# Which side chains suit the strand face of a COQ10 START-domain protein?

The surface this binder covers is mostly the exposed side of neighbouring beta strands. It mixes two characters: a greasy patch, and next to it a cluster of positively charged side chains, with one acidic loop residue at the margin. A binder therefore has to offer oil in one place and charge in another.

The target is the coenzyme Q-binding protein COQ10 START domain-containing protein, and the binder is a nanobody of 114 residues. Everything below, structures and outcomes alike, was computed by a structure prediction model, and no experiment has tested it. Numbering simply runs along each chain as shown.

Target sequence: MPTIRRSALVEHSAARMFDLVNDVQAYPRRFRWCSDARILEQGEDRLVARLDLGLGSFSTWFQTENTLQRPHSIDMQLREGPFKQLHGRWEFHALAEDACKVTLTLDFEPSSRLLGPALAIGFQGLADRMVNDFVRVADEG

Starting nanobody: QVQLQESGGGLVQAGGSLRLSCAASGSLGDIDSAGWYRQAPGKQREFVAISLEGKTLYAGSVKGRFTISRDNAKNTVYLQMNSLEPEDTAVYYCNVDLDERDYWGQGTQVTVSA

Backbone model:
């Protein structure tokens, strides 16, 4: 089962980075890898969202139930999508008032054995792009 | 399993320099991040420096005076501490994040006299 982990050091607070990542409705206008984002349910510590994503030469989608512990973490559990399993976690480890370490971890098992390797390569590339793009957005303002 | 051992601490006059080393025992794969924290008596542990994939960040109080580096071939992390001040007196801890697990050393004492 593929496990993807990417981290970055950023000169922004954990709270700021949490809020950027949690603002899923902004994703389609901010990122080329996201074509659509919808909030299906929302609570204080919970978010259910669907994301439509580009992975190089093909697209995918998934719907997750996200458990929120602001500003520390977002835990994402698959509700619906082309996966047998998908579990993701964002972590925002504060280093200083205006600096943190951001980590994305994805564990997934594709529904198709034929498409599994291509999906794994696509998710590896997406994870790096996502982290870098959030850093860029944070830096821009 | 990985164990971290700090060395290089000691007593130094204000304005002096020290170089801390943190040697890892055991087999290390890809290190995510390596860093240094410190704890003065009666205070909480605080961030000093961190390195990840060629990028470094420093606490404001040490920026420009301290330099973190690492030698992956030797599984060793360093902290070069220049222009030391009495306020830098603390136990310094090495931290390594490897494969989603945090490893911490036992600490080394740095004492800076006026």
């Amino acid at each position: 089962m593929p496990t993807i982990r990417r981290s970055a050091l950023v000169e922004h607070s954990a709270a700021r980075m949490f809020d950027l990542v949690n603002d899923v409705q902004a994703y389609p206008r901010r990122f080329r890898w996201c074509s659509d984002a919808r909030i299906l349910e929302q609570g204080e510590d919970r978010l259910v969202a669907r994301l439509d994503l580009g992975l190089g030469s093909f697209s995918t989608w998934f719907q997750t139930e996200n458990t929120l512990q602001r500003p520390h973490s977002i835990d994402m559990q698959l509700r619906e999508g082309p996966f047998k399993q998908l579990h993701g976690r964002w972590e925002f480890h504060a280093l200083a008032e205006d600096a943190c370490k951001v980590t994305l971890t994805l564990d997934f098992e594709p529904s198709s054995r034929l498409l599994g390797p291509a999906l794994a390569i696509g998710f590896q590339g997406l994870a790096d792009r996502m982290v870098n793009d959030f850093v860029r957005v944070a830096d821009e303002g | 399993q990985v164990q971290l051992q700090e060395s290089g601490g000691g007593l130094v006059q204000a304005g002096g320099s020290l170089r801390l080393s943190c040697a890892a025992s055991g087999s290390l794969g890809d290190i995510d991040s390596a860093g240094w924290y410190r704890q003065a008596p009666g205070k909480q542990r605080e961030f000093v420096a961190i390195s990840l994939e060629g990028k470094t960040l420093y606490a404001g109080s040490v920026k420009g005076r301290f330099t973190i580096s690492r030698d992956n071939a030797k599984n060793t992390v360093y902290l070069q501490m220049n222009s030391l001040e009495p306020e830098d007196t603390a136990v310094y801890y090495c931290n390594v994040d490897l494969d989603e697990r945090d490893y911490w050393g036992q600490g080394t004492q740095v004492t800076v006299s006026a």

On the target, L9 and L95 form the heart of the greasy patch, R5 and K101 are the key basic residues, and E11 is the acid at the edge. In the starting nanobody, I50, L52 and L57 of CDR2 covered the patch with help from framework F47, while K55 hydrogen-bonded to the backbone of L9. In CDR1, D32 formed a salt bridge with R5 and S33 a hydrogen bond to K101. In CDR3, D97 bridged both basic residues and E100 lay against R5.

## CDR2 over the L9 strand

The first mutant combined E53W and L57D, both in CDR2. The verdict was a severely impaired binder, as predicted, so the working design stayed as it was. E53 had made no lasting contact, but L57 had rested on target L9 and E11. The model found no reliable placement for the mutant, so its new contacts can't be read. A plausible reason is that D57 put a negative charge where a greasy side chain had sat, close to the target's own acid, E11.

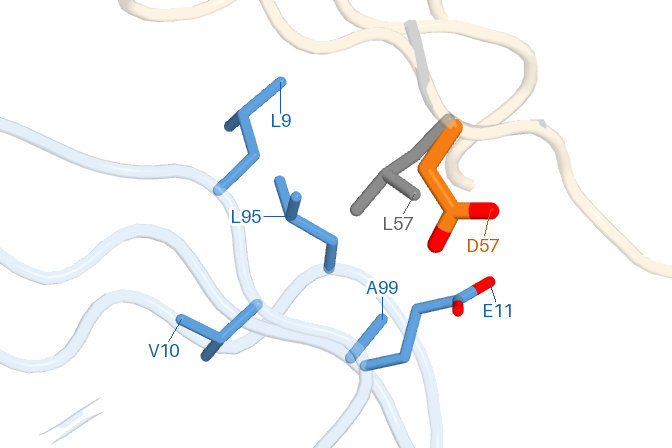
Close-up of L57D laid onto the earlier design's pose, with the old side chain gray, the new one orange and target residues L9, V10, E11, L95 and A99 blue. In every panel, a dashed line is a polar contact in that particular model; the text follows the consensus of the predictions, so the two can differ.

The next mutant carried I50V, K55L and L57Y, again all in CDR2. Per the model, binding moved sharply downward relative to the working design, which was kept. I50 had covered L9 and L95, L57 had covered L9 and E11, and K55 had held the L9 backbone. None of the replacements could be placed with confidence. Leucine at 55 can't form a side-chain hydrogen bond, which may have contributed, but the three mutations can't be separated.

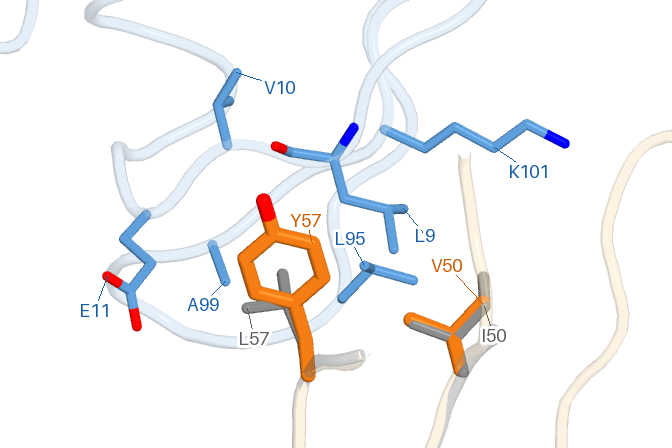
Close-up of L57Y and I50V laid onto the earlier design's pose, with target residues L9, V10, E11, L95, A99 and K101.

## CDR1 and CDR2 along the sheet

Then came D32S and S33R in CDR1, with I50P in CDR2. With these introduced, the nanobody became a much weaker binder by prediction, and the mutant was dropped. D32 had paired with R5 and S33 had bonded to K101, while I50 sat on the two leucines. The mutant had no dependable pose. The likely trouble in CDR1 is charge: an acid facing the basic cluster was lost and an arginine was added beside it.

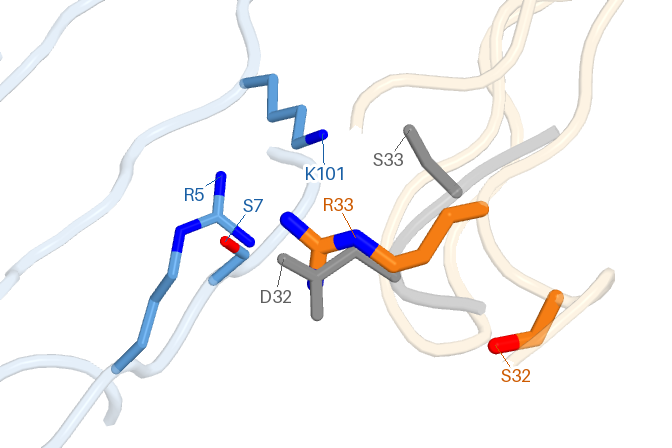
Close-up of D32S and S33R laid onto the earlier design's pose, with target residues R5, S7 and K101.

I31A in CDR1 was paired with L57I in CDR2. This mutant may well bind the target more tightly than the working design, according to the prediction, and it became the new working design. Position 31 touched nothing steadily before or after. I57 kept the contacts with L9 and E11 and added A99. Elsewhere, Y37 gained a hydrogen bond to target H93, and L52 picked up A8 but let go of K101. The D32 salt bridge with R5 was lost, so the gain was not uniform. The extra greasy contact from I57 may have helped, though I31A was never tested apart from it.

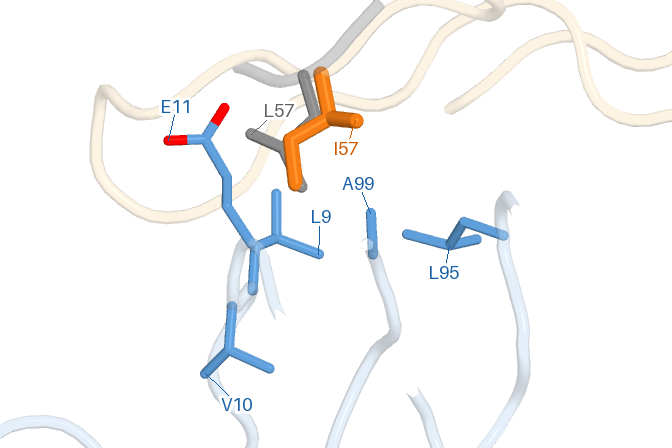
Close-up of L57I, with target residues L9, V10, E11, L95 and A99.

On that new background, I50P and L52I were tried together in CDR2. The complex was predicted to form far less readily, and the mutant was not carried forward. Oddly, the direct contacts survived: P50 still covered L9 and L95, and I52 kept S7, A8 and L9 while adding K101. K55 also reached E11. The losses were elsewhere, namely the S33 bond to K101, the Y37 bond to H93 and the I57 contact with A99. Those missing contacts may be part of the story, but they don't clearly account for so large a drop.

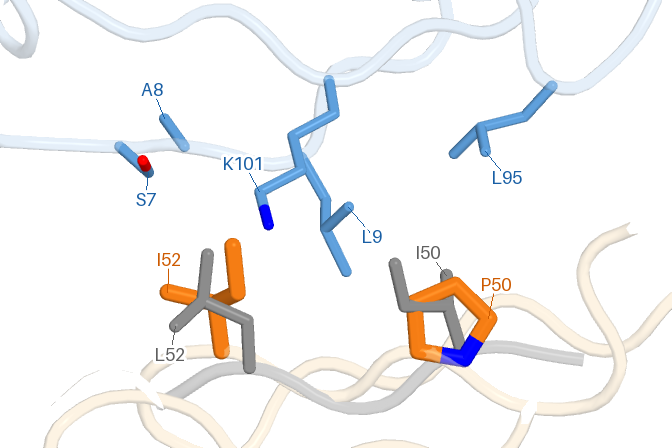
Close-up of L52I and I50P, with target residues S7, A8, L9, L95 and K101.

L52F and K55T in CDR2 were joined by D97G in CDR3. Predicted binding was far worse, and the working design held. L52 had packed against S7, A8 and L9, K55 had held the L9 backbone, and D97 had bridged R5 and K101. No trustworthy pose emerged to show what replaced them. Glycine has no side chain, so the D97 charge pairing had nothing to take its place, which probably hurt.

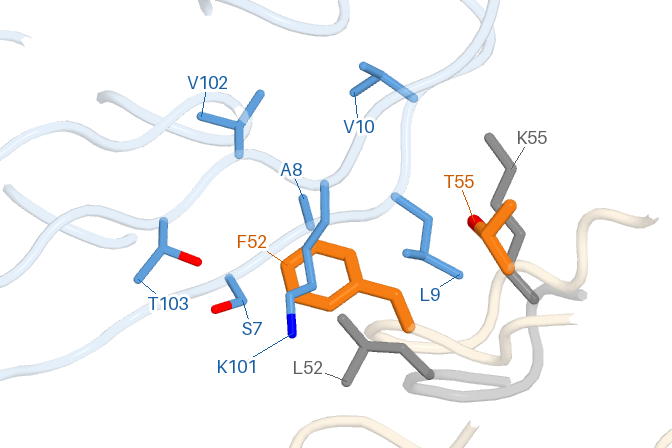
Close-up of L52F and K55T laid onto the earlier design's pose, with target residues S7, A8, L9, V10, K101, V102 and T103.

## CDR3 at the R5 edge, with CDR2 alongside

The following mutant had E53Q in CDR2 and E100W in CDR3. The verdict was an equivalent binder, as modelled, so neither mutation was adopted. E53 had only grazed target R6, and Q53 only grazed S7. At position 100 the acid had lain against R5, and W100 covered both T3 and R5. A broad aromatic ring can stack well on arginine, which may have made up for the lost charge.

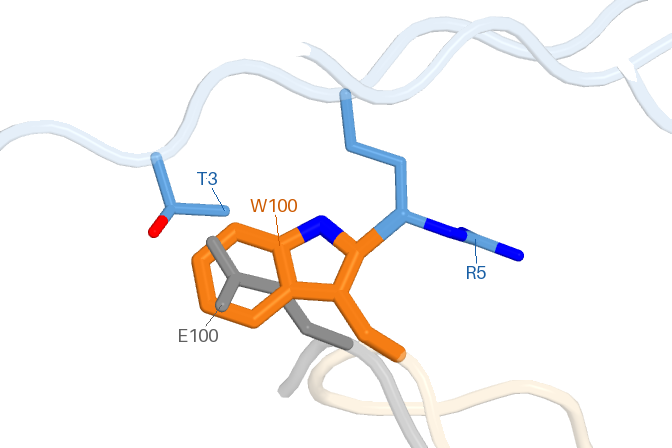
Close-up of E100W, with target residues T3 and R5.

D97Y and E100D changed two CDR3 acids at once. Per the model, binding moved far downward, and the mutant was set aside. D97 had been pairing with both R5 and K101, and E100 had touched R5. The new side chains had no settled position. Tyrosine is neutral, so losing the charge at 97 is the simplest explanation, although E100D was present too.

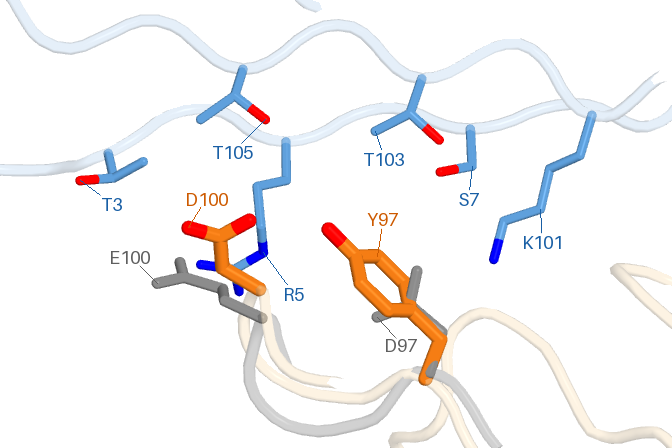
Close-up of D97Y and E100D, with target residues T3, R5, S7, K101, T103 and T105.

I50W and L52I returned to the greasy part of CDR2. The nanobody became a much weaker binder in the prediction, leaving the working design unchanged. I50 had covered L9 and L95, and L52 had covered S7, A8 and L9. This time no credible arrangement was found. Tryptophan is far bulkier than isoleucine and may not have fitted, but L52I shares the blame until someone separates them.

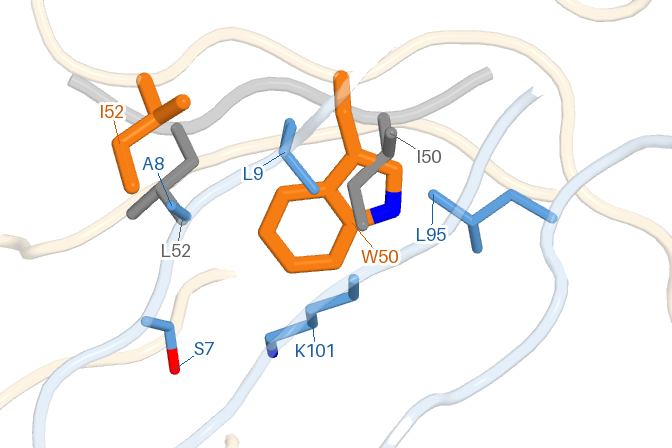
Close-up of L52I and I50W, with target residues S7, A8, L9, L95 and K101.

S33T in CDR1 was combined with E100Y in CDR3. The mutant may well bind as tightly as the working design, by prediction, and it was not carried forward. T33 rested against K101 instead of hydrogen-bonding to it. Y100 covered T3 and R5 and added a hydrogen bond to the T3 backbone. The aromatic contact may have offset the weaker one in CDR1.

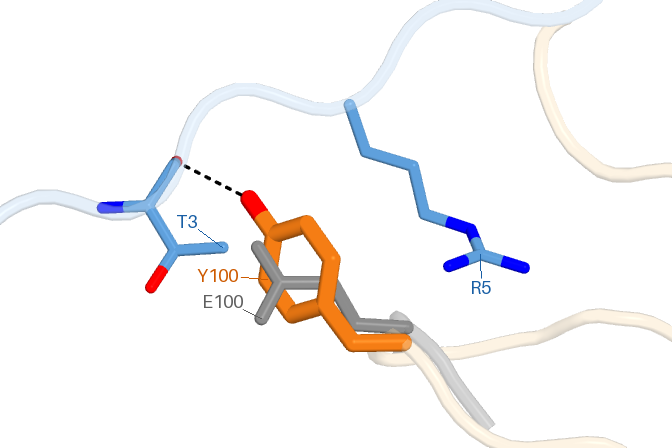
Close-up of E100Y, with target residues T3 and R5.

Another mutant brought together I50V and K55D in CDR2 and D97E in CDR3. Its complex was expected to form far less readily, so the working design stood. The contacts at stake were I50 on L9 and L95, K55 on the L9 backbone, and D97 with R5 and K101. The model gave no firm pose. D97E kept its negative charge, so loss of charge there can't be the cause. Swapping lysine for a shorter, oppositely charged side chain at 55 is a likelier problem.

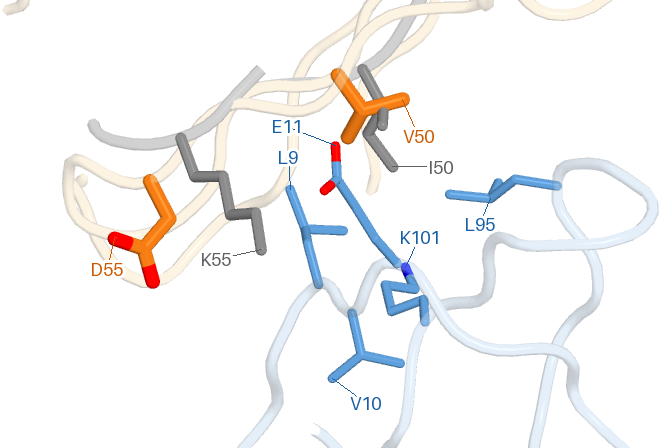
Close-up of I50V and K55D, with target residues L9, V10, E11, L95 and K101.

I50F in CDR2 was tested with D97Y and E100L in CDR3. Predicted binding was far worse, and nothing was kept. I50 had covered the two leucines, D97 had bridged R5 and K101, and E100 had sat on R5. The replacements had no confident location. Two acids facing a basic surface became neutral together, which probably mattered, though I50F may have added to the damage.

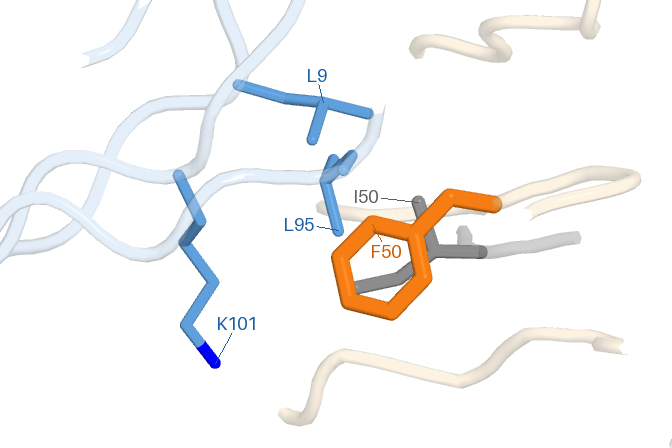
Close-up of I50F, with target residues L9, L95 and K101.

## All three loops around the basic pair

D32E and S33D in CDR1 were combined with D97F in CDR3. The verdict was an improved binder, as computed, and this mutant became the working design. D32 had been idle, whereas E32 formed salt bridges with R5 and K101 and also hydrogen-bonded to S7. D33 replaced a hydrogen bond to K101 with a salt bridge. F97 gave up its acid's pairings but lay against R5. Framework K63 also gained a salt bridge with E11. In exchange, Y37 lost H93, L52 lost A8, and K55 lost its bond to the L9 backbone. The new CDR1 acids plausibly took over the charge pairing that D97 had provided, but the three mutations were never separated.

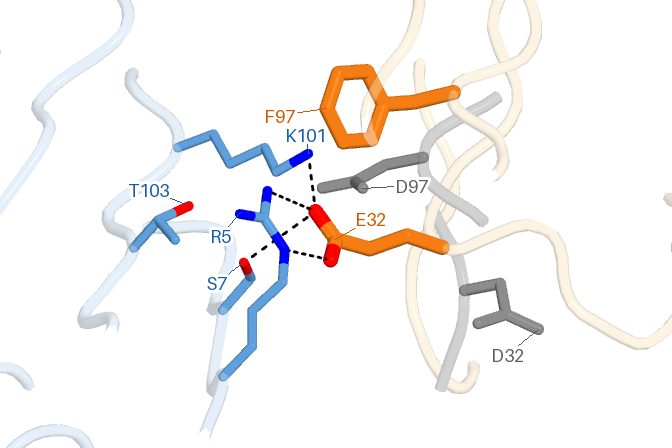
Close-up of D32E and D97F, with target residues R5, S7, K101 and T103.

A34V in CDR1, T56S in CDR2 and L98K in CDR3 went in together. Per the model, binding moved neither up nor down, and the working design was retained. None of the three positions held the target steadily before or after. K55 regained its bond to the L9 backbone, while F97 lost its contact with R5. With the mutated side chains away from the interface, a small effect is unsurprising.

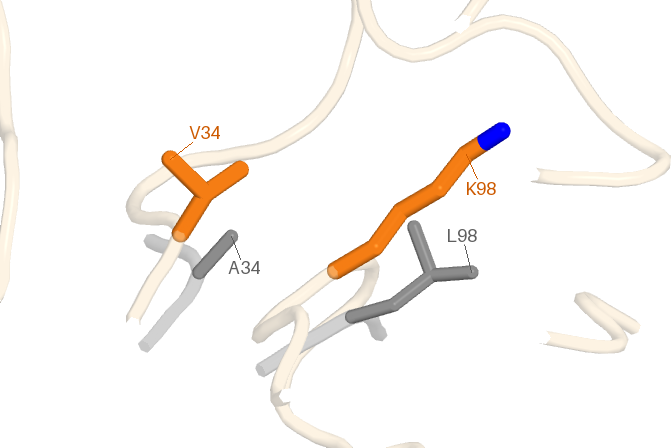
Close-up of A34V and L98K, with no target residue close enough to be drawn.

I50L and S51P in CDR2 were joined by E100D in CDR3. The nanobody became a much weaker binder, again by prediction, and the mutant was rejected. I50 had covered L9 and L95, while S51 and E100 had made only light contact with L9 and R5. No pose could be trusted. I50L and E100D preserve the general chemistry, so the rigidity of proline at 51 is a reasonable suspect, but an unproven one.

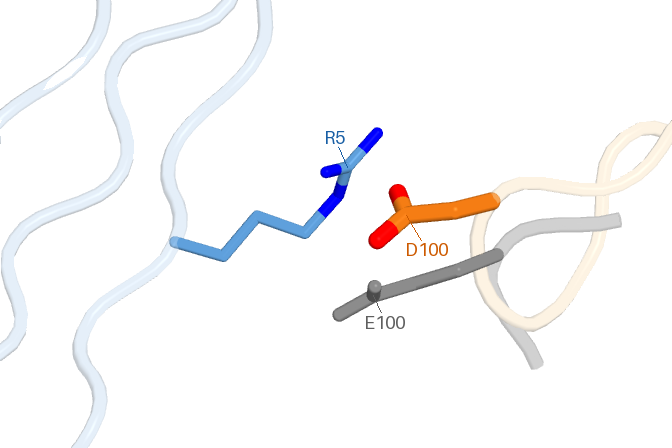
Close-up of E100D laid onto the earlier design's pose, with target residue R5.

D33S in CDR1 was combined with F97I and E100R in CDR3. The mutant may well bind far less tightly than the working design, the model suggested, so it was not adopted. S33 lost the salt bridge and only brushed K101. I97 left R5 and made slight contact with K101. R100 packed on R5 but brought a like charge close to it. K55 did regain the L9 backbone bond. Losing an acid while adding a positive charge beside a basic surface probably explains much of the drop.

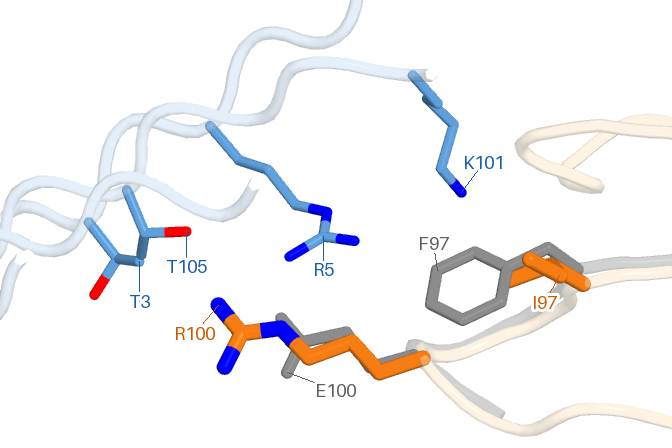
Close-up of E100R and F97I, with target residues T3, R5, K101 and T105.

The best design overall was therefore the one that added D32E, S33D and D97F to I31A and L57I. It was predicted to be far better than the starting nanobody, with a confident interface.

Final nanobody: QVQLQESGGGLVQAGGSLRLSCAASGSLGDAEDAGWYRQAPGKQREFVAISLEGKTIYAGSVKGRFTISRDNAKNTVYLQMNSLEPEDTAVYYCNVFLDERDYWGQGTQVTVSA

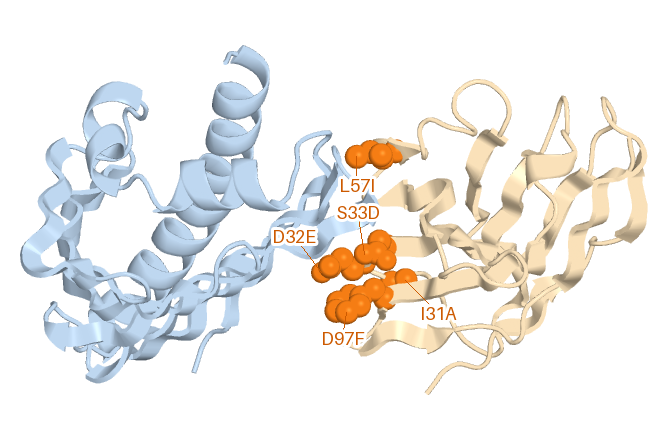
The whole final complex, with the target pale blue, the binder pale orange and the side chains that differ from the start shown as orange spheres.

## What this target wants from a binder

The predictions favor a greasy CDR2 over L9 and L95. Position 50 should stay isoleucine: valine, leucine, proline, phenylalanine and tryptophan all appeared in much weaker mutants, though always in company. L52 is also best left alone, with the same caution. Position 57 favors isoleucine, while aspartate and tyrosine appeared only in poor combinations. F47, which covers L95, was never varied.

The basic pair, R5 and K101, favors acids from CDR1. E32 and D33 filled that role in the final design, and mutants that put serine at either position fared badly, again alongside other changes. Position 97 depends on its surroundings: phenylalanine worked once CDR1 carried E32 and D33, whereas glycine and tyrosine failed without them. At position 100, a glutamate or a large aromatic looked acceptable, and arginine looked risky beside R5.

Lysine is the safest choice at 55, since leucine, threonine and aspartate all came with large losses. At the margins, K63 pairs with E11 and E53 with R6 in the final model, though E53Q cost nothing visible in an earlier background. Above all, avoid adding positive charge near R5 and K101, acid in the greasy patch, or proline in CDR2.